Substitutions in a minibinder against an Archease domain-containing protein

Target, an Archease domain-containing protein from unclassified Chloroflexota: MTPDKPEGFVEIEHTADISLRIWATTLKDLFKLAVDGLNSIIEIDVDDTDPGNFQEFYIEDIDLESMLVSLLNECNFKIQDDNLCARITEIFIENEKISGRLFLKKIIGFRNEIKAVTYHNLKINHSNKGYSVVIVFDV

Starting binder: MITVKVKITNATFKGARPHREEGKIDVFIRYLLPDGRLGLRSARVEIEKDKKKYSAEFELENNDILVSVLIN

In silico complex, binder last:
Amino acid sequence: MTPDKPEGFVEIEHTADISLRIWATTLKDLFKLAVDGLNSIIEIDVDDTDPGNFQEFYIEDIDLESMLVSLLNECNFKIQDDNLCARITEIFIENEKISGRLFLKKIIGFRNEIKAVTYHNLKINHSNKGYSVVIVFDV
Amino acid sequence: MITVKVKITNATFKGARPHREEGKIDVFIRYLLPDGRLGLRSARVEIEKDKKKYSAEFELENNDILVSVLIN
């Protein structure tokens, strides 16, 4: 089922774990929405009084799916271990390499715990309408 | 060039892990580049029957600094 908007995310109907379907017209927006989707399913309360700060990042992996998993697991690590919520502000994707910038804000709390972002059935699909992916989380 | 070797000596997969790809271990490293960026790399290691020790290797530049390792 194709959503009405050119980009977005939605939690798909659950079986035993949590999954997100993410779609966007560009690969950059797919990655940005994947991070936003992770933060949404964790149900993070961001400290709006925190001015935040930036962290530049670099990913080197064998394919796009691996880089997406690496980035999402880093974002989950920041929530669990650092009490920081990440949002992508810049991202450049080329030849199995990603560079970019995260905006980090302190969190007041979060509701759900995720053990890992998995490779289960992970495939970034590309069509004339853009990109889509289903991400499965180990809870 | 430096080599980071991650050795896994007690890989057990007890309990329900319905969405982990069977027979694989995911290893993630977090490191700092000299310019201050956070570097991320991963590797997938095959689990073999009756094998207890596994490893993954990463090649970093001399001035990169390993920060942490995540095993999943």

All structures and binding outcomes here are computed predictions, and none is a measurement.

1. Does H19Q+L38M+L40I+N72Q improve the binder's fit to the target? Prediction: No, binding worsens. M38 and I40 keep the binder's backbone hydrogen bonds to target E56, Y58 and E60, but M38 loses the leucine's packing against target F57 and E74. Q19 gives up the histidine's hydrogen bonds to target D17 and H120, and binder R17, L33 and L70 also lose contacts. Together these losses seem to outweigh a new hydrogen bond from Q72 to target N73. The starting design remains the current lead.

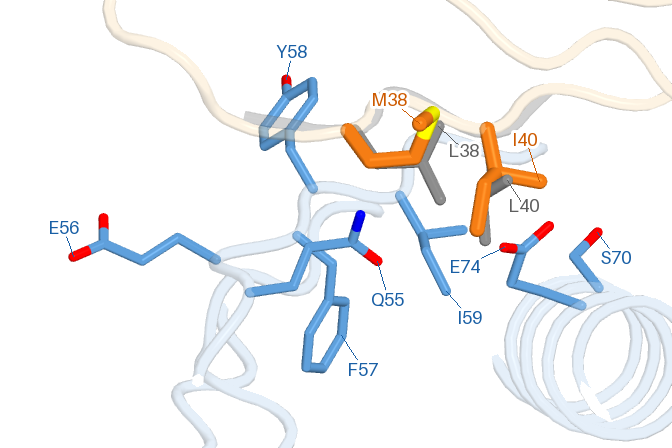
L38M and L40I near target Q55, F57, I59 and E74, with old side chains in gray, new ones in orange and target residues in blue. Dashes in these pictures mark polar contacts in a single prediction; the text goes by what most predictions agree on, which may be fewer bonds.

2. What is the effect of R37M+G39L+S42E+L70V on binding? Prediction: Strongly negative. The variant has no reliable bound arrangement, so any explanation rests on the old contacts. Binder R37 lies against target E56, F57 and Y58, while binder S42 hydrogen bonds to target D61. Glutamate at 42 would put a negative charge beside that aspartate, and leucine at 39 may crowd target Y58.

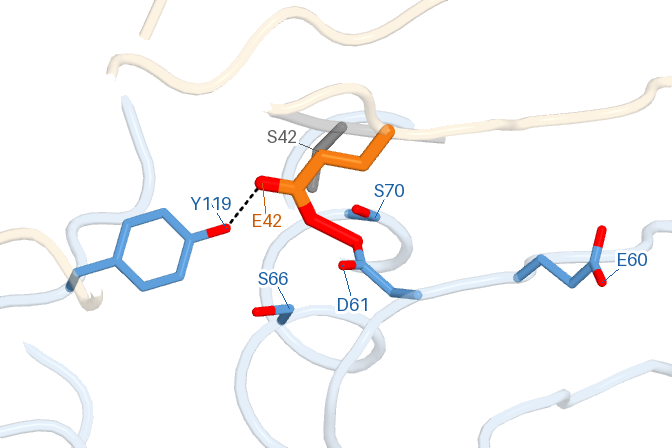
S42E with target E60, D61, S66, S70 and Y119.

3. Which binds more tightly, the P18K+L40G+L70Q+N72R variant or the current lead? Prediction: The current lead, by far. Its L40 makes backbone hydrogen bonds with target Y58 and E60 and rests its side chain on target I59 and E74. Glycine removes that side chain and makes a strand more flexible, which may be why the variant cannot be placed with confidence.

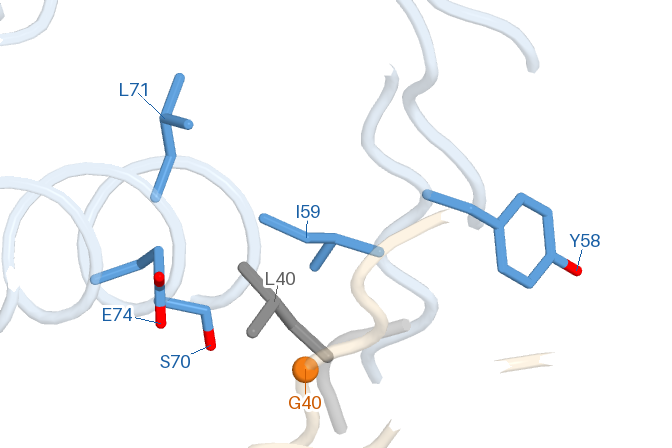
L40G with target Y58, I59, S70, L71 and E74.

4. Does K7E+R17K+I25L+L70Q improve complementarity at the interface? Prediction: Yes, binding improves. Binder position 70 trades leucine's packing on target F77 for a hydrogen bond to target N73, a natural partner because both amides can donate and accept. Binder N72 also gains a bond to target N73, and binder S42 gains one to target S70. These gains apparently offset the loss of R17's salt bridge to target D138 and of binder H19's bond to target H120. Positions 7 and 25 make no lasting contact. This variant becomes the current lead.

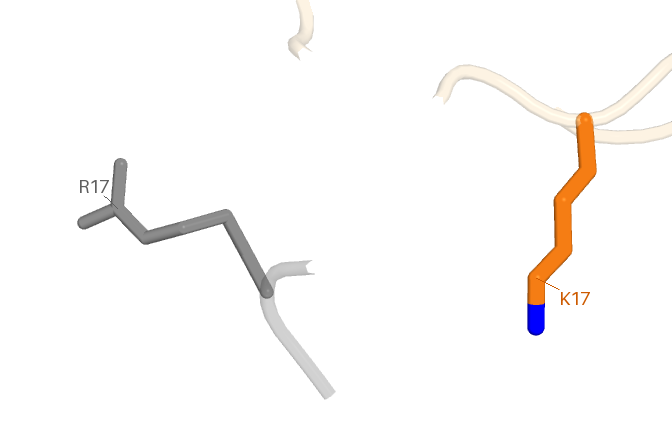
R17K in an overlay of the two binders, with no target residue near enough to draw.

5. How does G39N+L40M+S42A+R44K affect binding? Prediction: Very negatively. All four substitutions fall in the binder strand that pairs with the target, and no dependable complex emerges. Alanine lacks the hydroxyl that lets S42 bond to target D61 and S70. Methionine and lysine, though similar to the residues they replace, may also fit less well against target I59 and Y119, respectively.

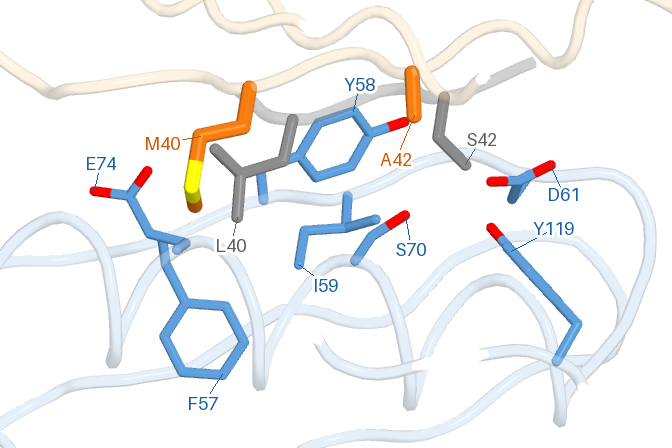
L40M and S42A with target I59, D61, S70, E74 and Y119.

6. Compare F28H+R30M+L38I+Q70E with the current lead: which holds the target more tightly? Prediction: The current lead, by a wide margin. Binder F28 covers V69, S70 and N73 on the target helix, while binder R30 lies on target F77 and forms a salt bridge with target E74. Histidine offers a smaller, more polar ring, and methionine cannot supply the charge. A weaker hold on the helix could explain why the variant's placement is uncertain.

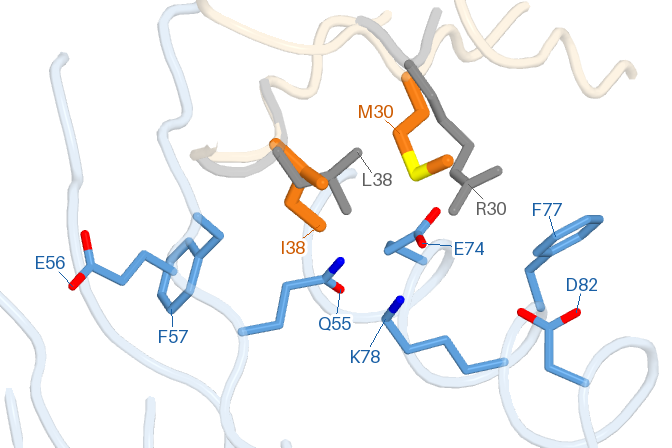
L38I and R30M with target Q55, F57, E74, F77 and K78.

7. Does R37T+L40K+R41H+Q70N make a better match to the target? Prediction: No, binding worsens greatly. In the current lead, R37 lies beside target E56 and R41 forms a salt bridge with target E60. The variant, which finds no convincing position, removes both arginines from this acidic strand and puts a charge where leucine meets target I59. The shorter N70 may also struggle to reach target N73.

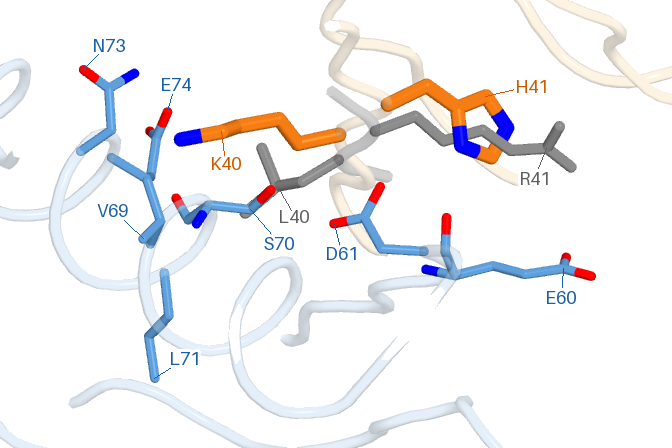
An overlay of L40K and R41H with target E60, D61, S70 and E74.

8. What does R30E+L38D+L40W+Q70E do to binding? Prediction: The effect is strongly negative. No trustworthy complex is modelled, but charge suggests a cause. Binder R30 and L38 both touch target E74, so acids at these positions would replace a salt bridge and nonpolar packing with repulsion. Tryptophan may also be too large for the space L40 fills beside target I59.

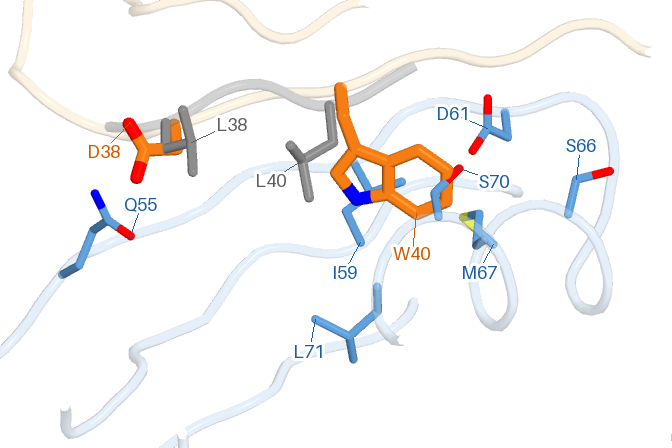
An overlay of L40W and L38D with target Q55, I59, M67, S70 and L71.

9. Which is the tighter binder, N10E+H19N+K49P+N72Q or the current lead? Prediction: The variant. The contacts do not explain the gain. Binder positions 10 and 49 have no steady contact before or after, and N19 only grazes target T118 and Y119, replacing a histidine that has already lost its hold. Q72 exchanges a hydrogen bond to target N73 for light contact with that residue and target K115, A116 and V117. All four substitutions carry forward.

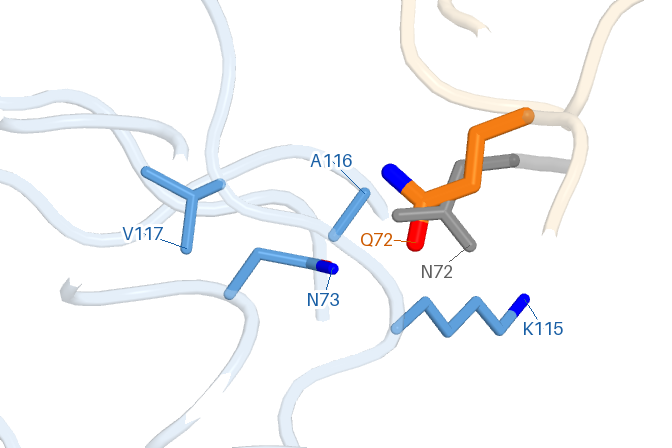
N72Q with target N73, K115, A116 and V117.

10. Does K24F+P34K+Q70L+Q72N improve complementarity with the target? Prediction: No, binding worsens. Binder positions 70 and 72 return to their starting residues. L70 loses the hydrogen bond to target N73 without regaining its old packing, although N72 settles against target A116 and binder E22 gains a bond to target H120. The lost bond is a plausible cause, in line with variant 4, but F24 and K34 could matter even without steady target contacts.

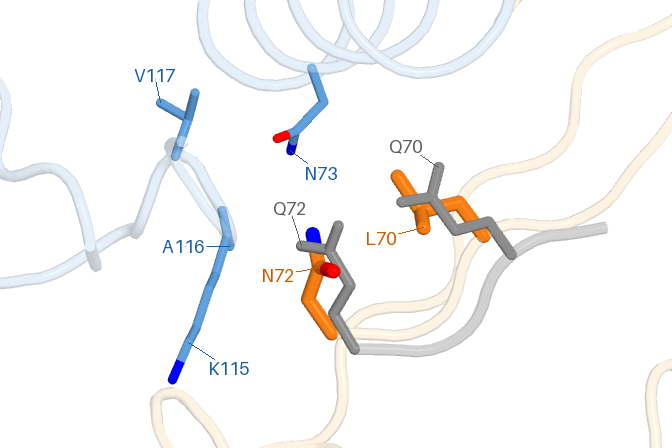
Q72N and Q70L with target N73, K115, A116 and V117.

11. What is the effect of A16I+E21Y+E22N+L40S on binding? Prediction: Sharply negative. The variant lacks a well-defined binding mode. Binder A16 has no regular partner, and E21 and E22 merely brush target H120 and Y119, leaving L40S as the main suspect. A small, polar serine would cover little of the surface that leucine occupies on target I59 and E74.

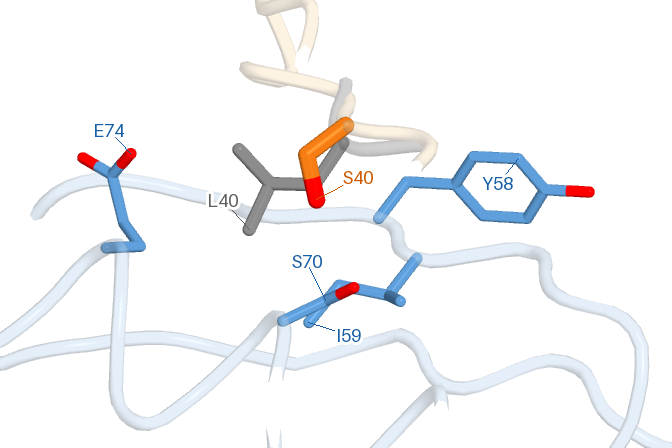
L40S with target Y58, I59, S70 and E74.

12. Between G15K+N19Y+F28L+L40K and the current lead, which binds more tightly? Prediction: The current lead, by a long way. Leucine at binder position 28 stays hydrophobic but lacks the flat ring that spans target V69, S70 and N73. Lysine at 40 would probably pay a price for shedding water beside target I59. As in variant 7, which shares L40K, the complex cannot be modelled reliably.

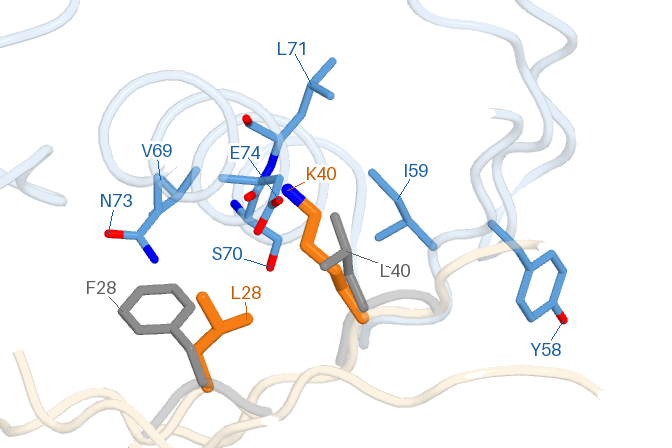
An overlay of L40K and F28L with target I59, V69, S70, N73 and E74.

13. Does D26S+L38Q+R41I+R44K improve the interface? Prediction: No, binding is much worse. Binder D26 and R44 both lean on target Y119, and shortening them may loosen that contact. Meanwhile L38Q makes the side chain against target Q55 and E74 polar, and R41I removes a positive charge beside target E60. Any of these could contribute, and the variant gives no firm structure to distinguish them.

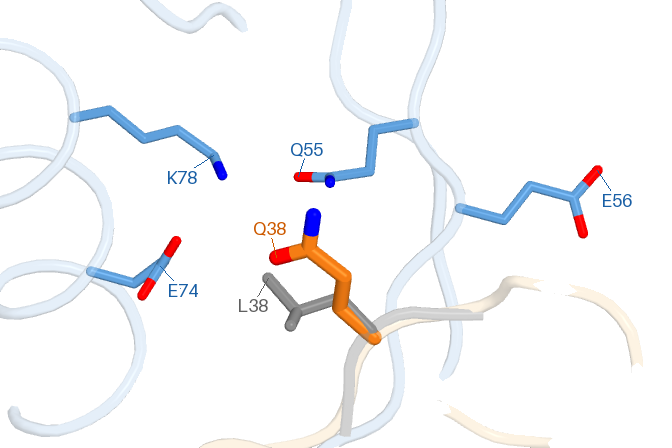
An overlay of L38Q with target Q55, E56, E74 and K78.

14. How does E21Q+E22R+F28S+R37Y affect binding? Prediction: Very negatively. Binder E21 and E22 hardly engage the target, so the failure to find a clear docking position more likely stems from the other two substitutions. Serine takes the aromatic ring away from the target helix, and tyrosine puts a rigid, neutral ring where a flexible, positive arginine lies along target E56 and Y58.

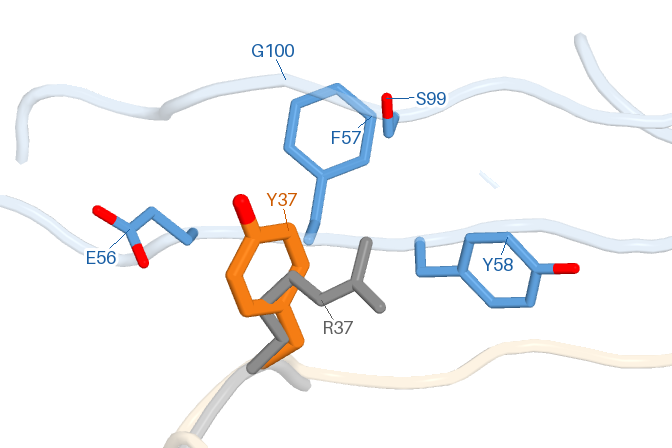
R37Y with target E56, F57, Y58, S99 and G100.

15. Compare E22Y+D26W+F28I+L38F with the current lead: which binds better? Prediction: The current lead, by far. Extra hydrophobic bulk yields no credible complex here. Tryptophan may crowd target Y119, phenylalanine may not fit leucine's place between target Q55 and E74, and a branched isoleucine is unlikely to lie on the target helix as binder F28 does.

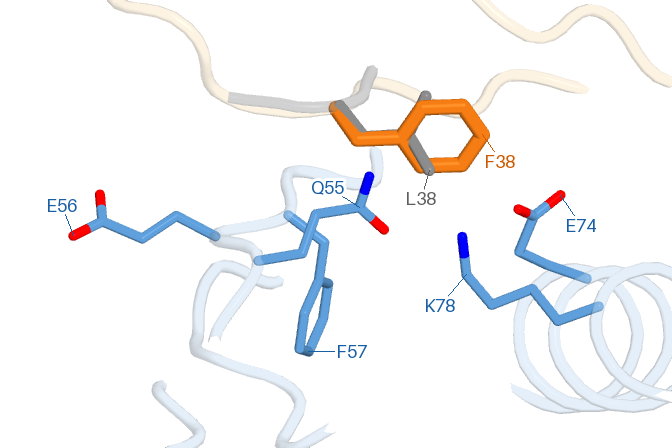
L38F with target Q55, E56, F57, E74 and K78.

16. Does F13A+G15A+N63T+L66F improve the fit to the target? Prediction: Yes, binding improves. None of these binder positions touches the target consistently before or after, so the contacts offer no explanation. Positions 13 and 15 sit in a helix, where alanine is generally favorable, and a steadier binder fold is one possibility. T63 in a loop and F66 in a strand could equally contribute. The variant becomes the current lead.

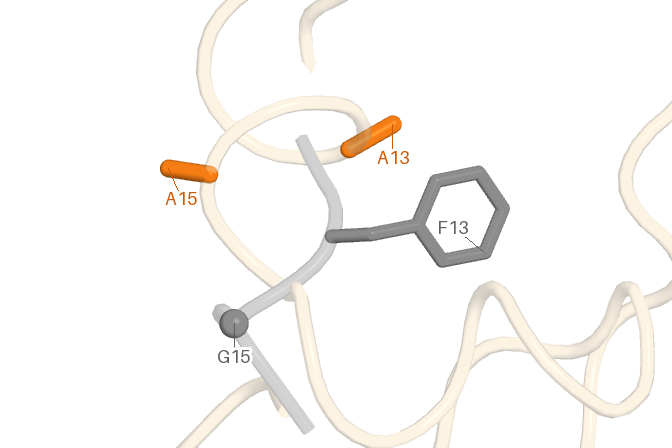
G15A and F13A in an overlay of the two binders, with no target residue near enough to draw.

17. What is the effect of F28W+R37Y+L40N+R41M on binding? Prediction: Strongly negative. The variant's position on the target is unresolved. Asparagine brings a polar group to leucine's site on target I59, and tryptophan may overfill phenylalanine's site on the target helix. The binder also loses the arginines beside target E56 and E60.

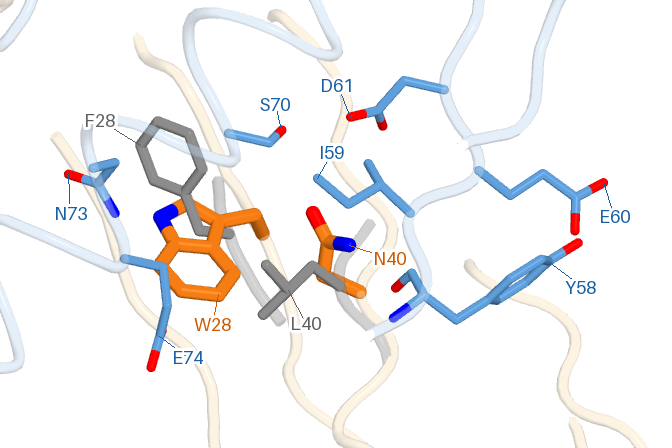
An overlay of L40N and F28W with target I59, E60, S70, N73 and E74.

The best design overall is variant 16, which is predicted to bind far better than the start. It combines K7E+R17K+I25L+L70Q, N10E+H19N+K49P+N72Q and F13A+G15A+N63T+L66F.

Final binder: MITVKVEITEATAKAAKPNREEGKLDVFIRYLLPDGRLGLRSARVEIEPDKKKYSAEFELENTDIFVSVQIQ

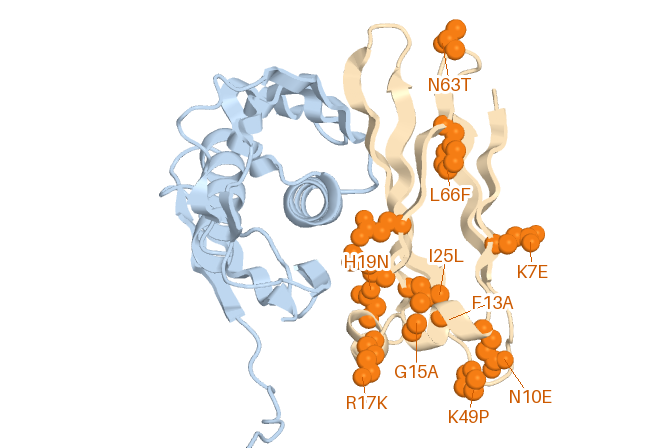
The final complex, with the target in pale blue, the binder in pale orange and side chains that differ from the start as orange spheres.

For this target, the predictions favor a binder strand that pairs with target E56, Y58 and E60 through the backbone of positions 38 and 40, with leucine at both. Around them, they favor binder R37 and R41 beside the target's glutamates, a small hydroxyl at 42 for target D61 and S70, and binder D26 and R44 against target Y119. The target helix is best matched by phenylalanine at binder position 28, a positive arginine at 30 for target E74 and F77, and a neutral glutamine at 70 for target N73.

The predictions disfavor acids facing target D61 or E74, tiny, polar or oversized replacements for the two leucines, and every tested alternative to binder F28. Because substitutions always come in groups, these preferences are inferences. The clearest pattern is that every variant altering the pairing strand fares worse, while all the predicted gains come from changes at the rim of the interface or away from it.